Mutations in a minibinder against ribonuclease HI

The target was ribonuclease HI from Alphaproteobacteria.

Target sequence: MPEPLKLFFDGGCRPNPGRMSVAVFARGIPYVDLDKGTGDNSDAEWLALIHAMEVARTLGATDLVLLGDSMLVVTQATGKAKCRSPELRAHLARFDELKTHFTRLRIRHTGRTSNLAGIALERALDAEAALAHRAEITG

Starting binder: QDYLAILEPLALLISELEHPGNEDSKGGLYPTPEARARALRRVRRAFERVYRRYRRALRRELAQ

All structures and binding outcomes here were computed rather than measured, so experiments could disagree.

The first round tried A11->F in the binder's first helix, and predicted affinity was far lower than for the starting design. The alanine had nestled against target F8 and L116. The mutant could not be placed reliably on the target, so its contacts were unknown, but a phenyl ring probably needed more room than this spot offered. The starting design remained the current lead.

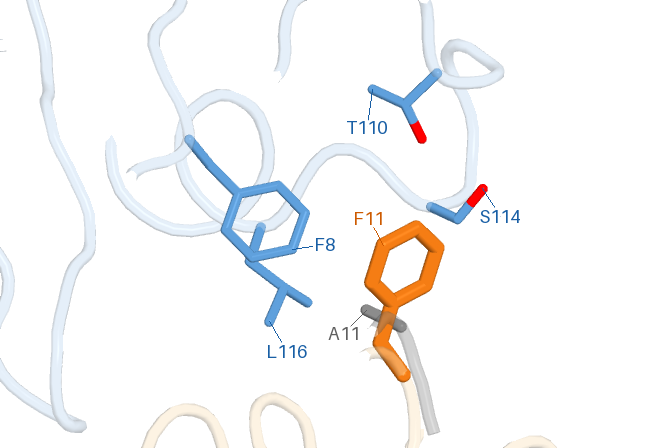
A11->F near target F8, S114 and L116, with the old side chain in gray, the new one in orange and target residues in blue. These views use one predicted model apiece and draw its polar contacts as dashes; the text follows the consensus of the predictions, so the two can differ.

L4->F, near the start of the same helix, appeared in the model to leave the binder better at binding. Both side chains lay against target F25, I119, A120 and R123. With the partners unchanged, the likely explanation was that the larger ring covered this mostly hydrophobic patch more fully. F4 was carried forward.

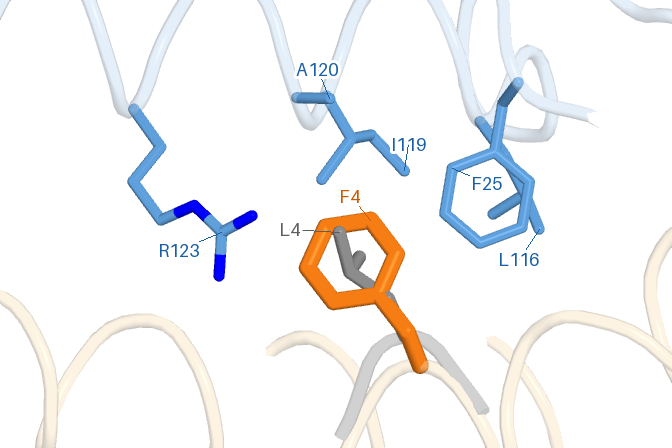
L4->F beside target F25, L116, I119, A120 and R123.

As a variant of the current lead, L12->Y in the first helix was a weaker predicted binder. Tyrosine rested on target K6 and F8 just as leucine had, but binder F4 lost touch with target A120. The bulkier side chain may have nudged the helix out of its seat. L12 stayed.

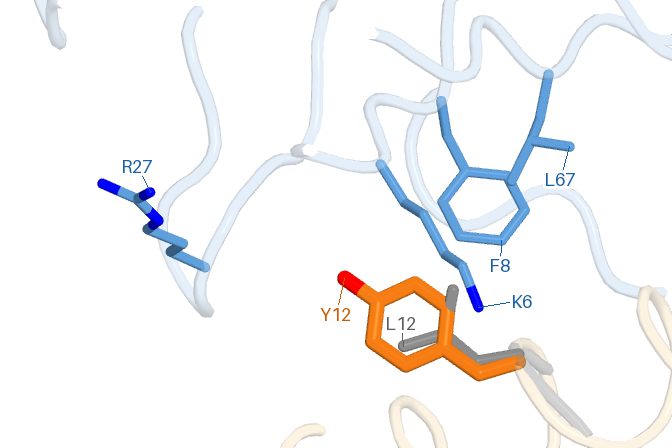
L12->Y with target K6, F8, R27 and L67.

Computationally, the binder carrying E16->D, further along that helix, bound more favorably than the current lead. In that lead the glutamate had paired only with target K6, whereas aspartate formed salt bridges to both K6 and R108. Binder D24 also picked up a salt bridge to target R106, and binder Y54 met target R123. The shorter acid perhaps held the same charge in a better place between the basic side chains. D16 was kept.

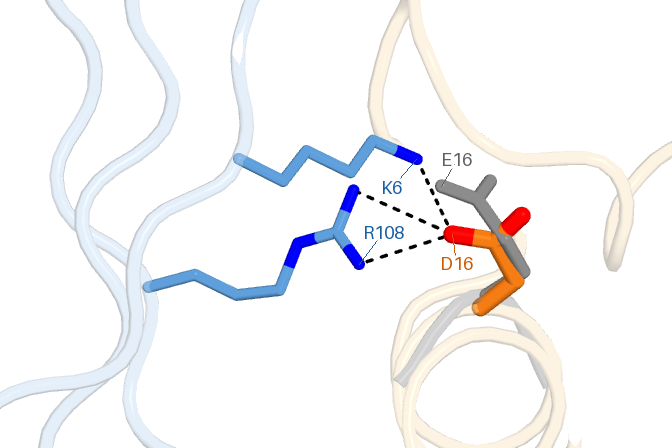
E16->D with target K6 and R108.

Swapped into the second helix, F47->T impaired predicted binding. Phenylalanine had covered target S114, L116 and I119, while threonine only grazed target T113. Binder F4 gained contact with target L116, but binder E8 and A11 lost theirs, and binder D24 came near the like-charged target D63. A small polar residue seemed a poor cover for this nonpolar surface, and F47 was retained.

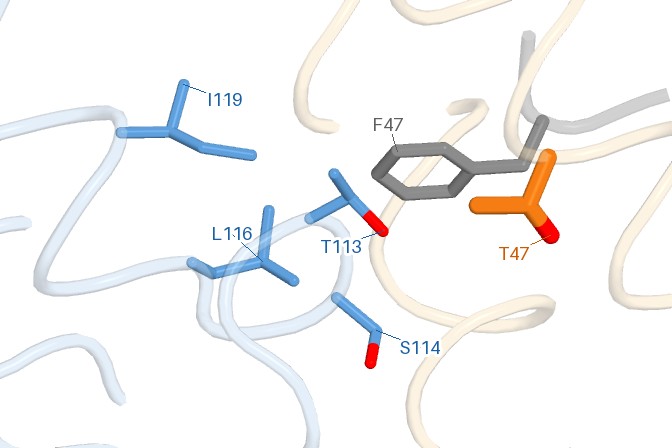
F47->T beside target T113, S114, L116 and I119.

The bottom line on N22->D, in the binder's connecting loop, was improved predicted binding. Asparagine had merely brushed target R108, and the similarly sized aspartate made a salt bridge to it. Next door, binder E23 gained a backbone hydrogen bond to target R106. The extra negative charge plausibly suited this arginine-rich strand, and D22 joined the current lead.

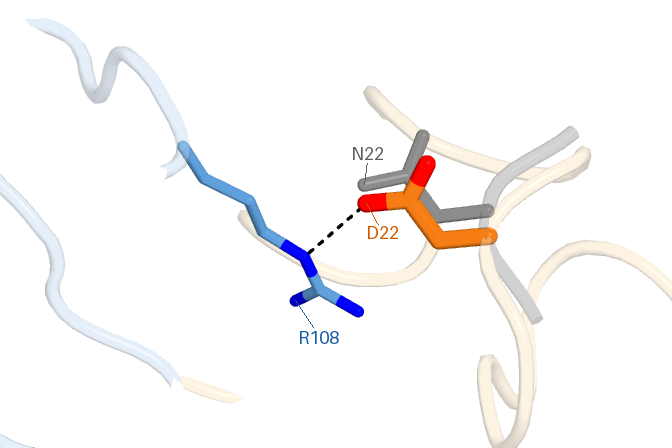
N22->D with target R108.

With Y51->V in the second helix, modelled affinity was similar to the current lead's. Tyrosine had leaned on target I119, which valine hardly reached, and the salt bridge from binder R55 to target D126 disappeared. New contacts from binder L7 to target L116 and binder I14 to target S114 may have compensated. The mutation was not adopted.

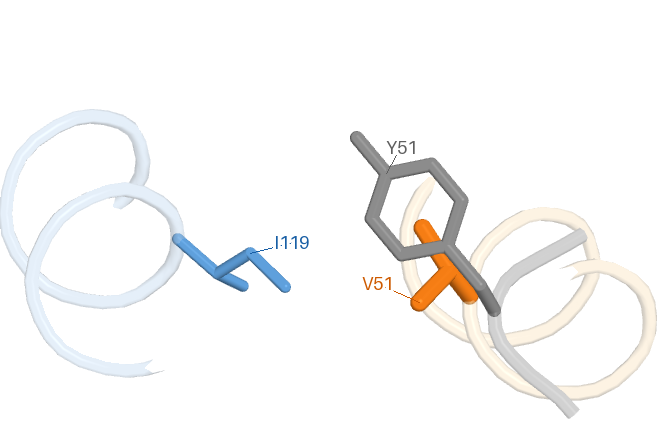
Y51->V with target I119.

In the model, L58->H, later in the second helix, left binding no better or worse. Histidine kept leucine's contact with target R123 and added a hydrogen bond to target D126. Meanwhile binder R55 lost its salt bridge to that aspartate, and binder L62 came off target A127. It looked like an even trade, and L58 stayed.

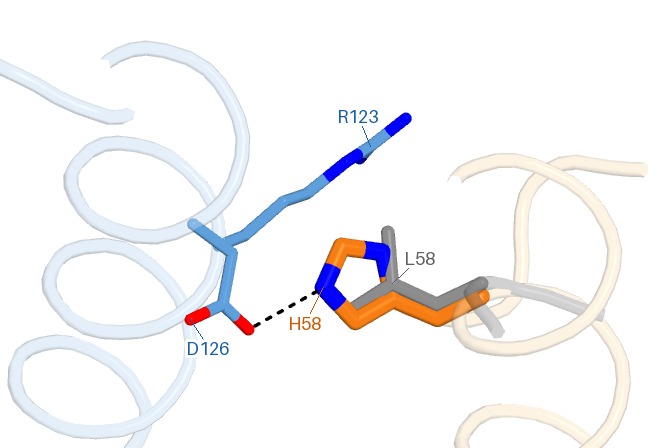
L58->H beside target R123 and D126.

Q64->A, at the binder's C-terminus, gave a variant predicted to bind about equally well. Glutamine had made only glancing contact with target R134, and the alanine variant formed a backbone hydrogen bond to it. Chain ends are often mobile, so such a bond may have been worth little. The current lead was unchanged.

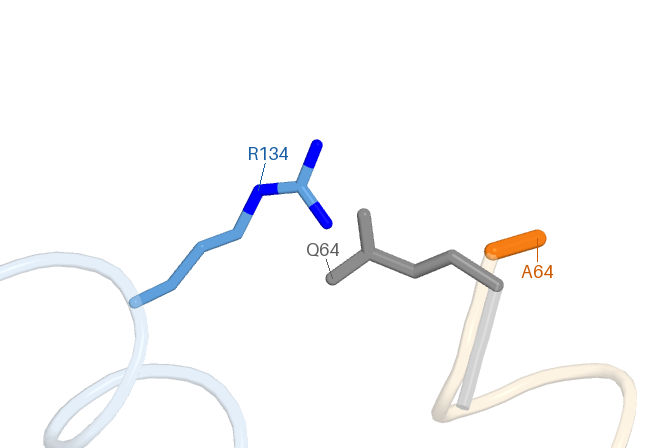
Q64->A with target R134.

The binder carrying R55->L in the second helix was computed to bind comparably to the current lead. Arginine's salt bridge to target D126 was gone, leucine found no lasting partner, and binder D24 let go of target R106. These ion pairs apparently contributed little, as is common when water competes for the charges. R55 was left in place.

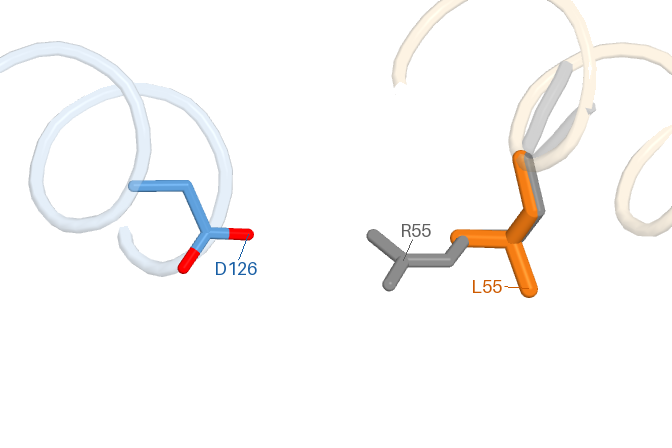
R55->L with target D126.

Putting F47->L into the current lead did not appreciably alter predicted binding. Of phenylalanine's target partners S114, L116 and I119, leucine kept only S114. Binder F4 gained target L116 as binder E8 lost it, binder A11 reached target S114, and binder H19 lost its hydrogen bond to target H109. Set beside threonine, this suggested that a sizeable hydrophobic residue was enough here, even without a ring. F47 stayed.

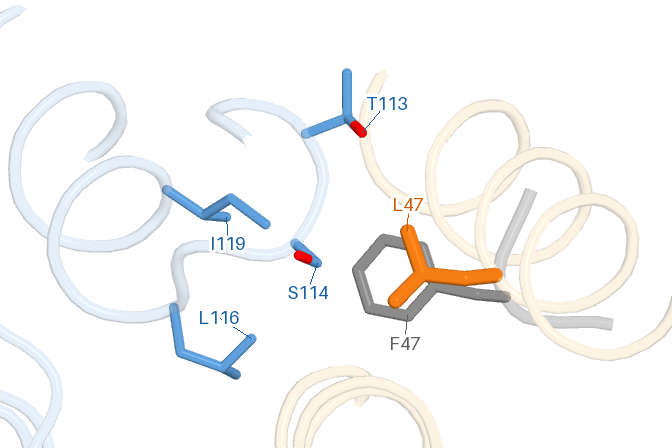
F47->L beside target T113, S114, L116 and I119.

For D16->A in the first helix, the verdict was poorer predicted binding. The salt bridges to target K6 and R108 vanished, and alanine made no consistent contact. The loop's contacts shifted too: binder D24 gave up target R104 and engaged target K6 and R108, while binder E23 lost its backbone hydrogen bond to target R106. Borrowing an acid from the loop apparently could not replace one on the helix, so D16 was retained.

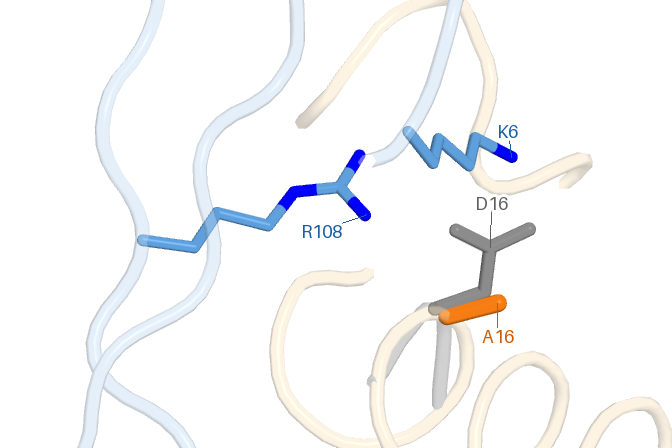
D16->A with target K6 and R108.

Y54->V in the second helix had lower computed affinity than the current lead. Tyrosine had pressed against target I119, whereas valine held no stable contact. Salt bridges from binder D24 to target R106 and binder R55 to target D126 also went. Since R55->L had shed those without a clear cost, the missing ring, or valine's modest helix propensity, was the likelier cause. Y54 stayed.

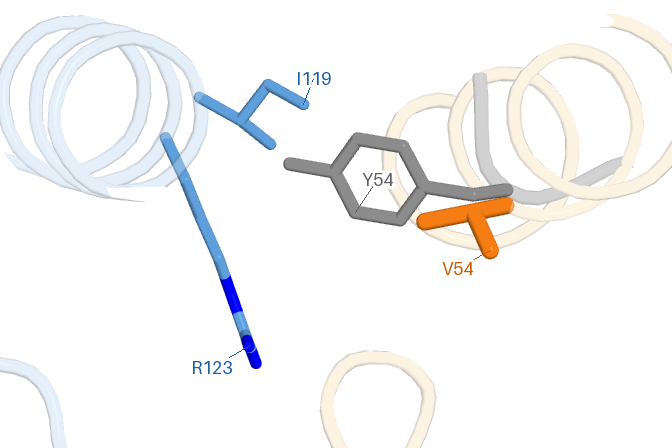
Y54->V beside target I119 and R123.

The loop mutation E23->Q appeared to make modelled binding neither better nor worse. The salt bridge to target R104 became a hydrogen bond, and the backbone hydrogen bond to target R106 survived. A neutral polar group seemed sufficient at this position, though the current lead kept E23.

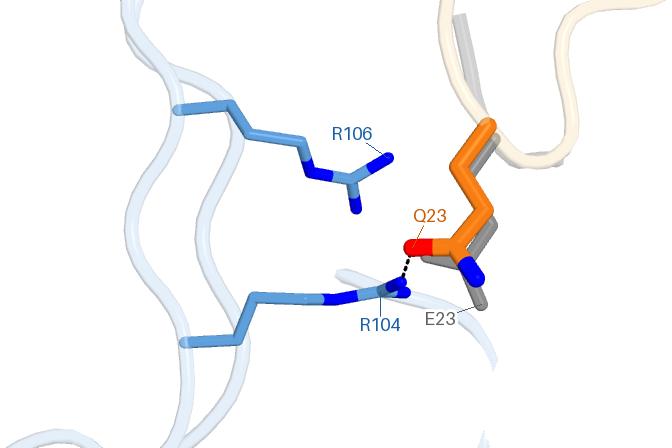
E23->Q with target R104 and R106.

H19->F, also in the loop, was predicted to be about as effective a binder as the current lead. Like histidine, phenylalanine lay against target R108, but its ring could not hydrogen bond to the backbone of target H109. Binder D24 also lost its salt bridge to target R106. Neither interaction seemed essential, and the mutation was set aside.

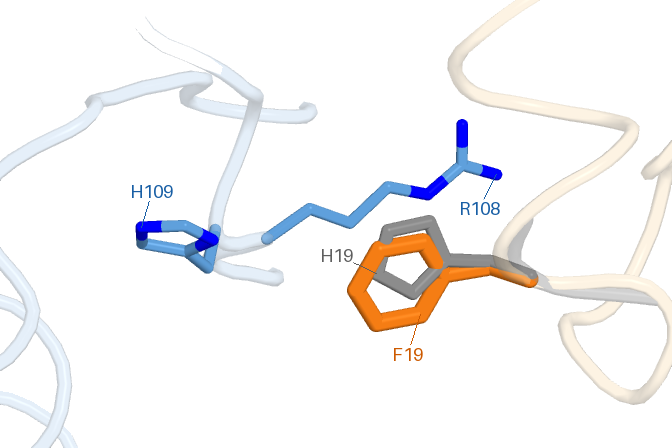
H19->F beside target R108 and H109.

Computationally, the binder with H19->Y bound on a par with the current lead. Tyrosine preserved both the contact with target R108 and the hydrogen bond to the target H109 backbone, while binder D24 again parted from target R106. The position appeared to accept different rings, with or without that hydrogen bond. H19 stayed.

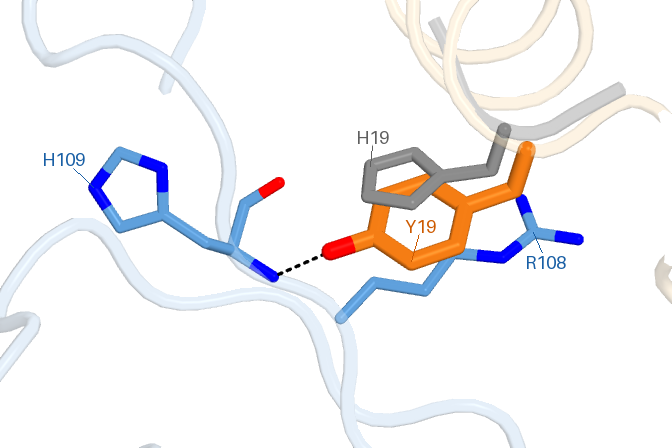
H19->Y beside target R108 and H109.

The best design overall combined L4->F, E16->D and N22->D. It had a confidently modelled interface and was predicted to bind far better than the starting design.

Final binder: QDYFAILEPLALLISDLEHPGDEDSKGGLYPTPEARARALRRVRRAFERVYRRYRRALRRELAQ

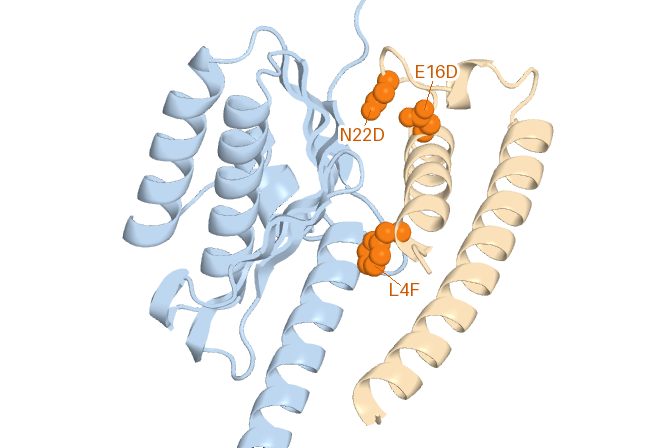
The final complex, with the target in pale blue, the binder in pale orange and the side chains of binder F4, D16 and D22 as orange spheres.

Taken together, the predictions favored a binder that fitted closely over the target's hydrophobic F8, F25, L116 and I119. On the binder's first helix, that meant phenylalanine at position 4, a small alanine at 11 and leucine at 12. On the second, it meant a substantial hydrophobic residue at 47, either phenylalanine or leucine, and tyrosine at 54. The predictions also favored well-placed acids facing target K6 and R108, namely aspartates at binder positions 16 and 22.

Binder positions 19, 23, 51, 55, 58 and 64 tolerated the substitutions tried, and an extra hydrogen bond did not reliably help. The changes to avoid, according to the model, were a bulky ring at binder position 11 above all, along with tyrosine at 12, a small polar residue at 47, shortening 54 to valine and removing the acid at 16.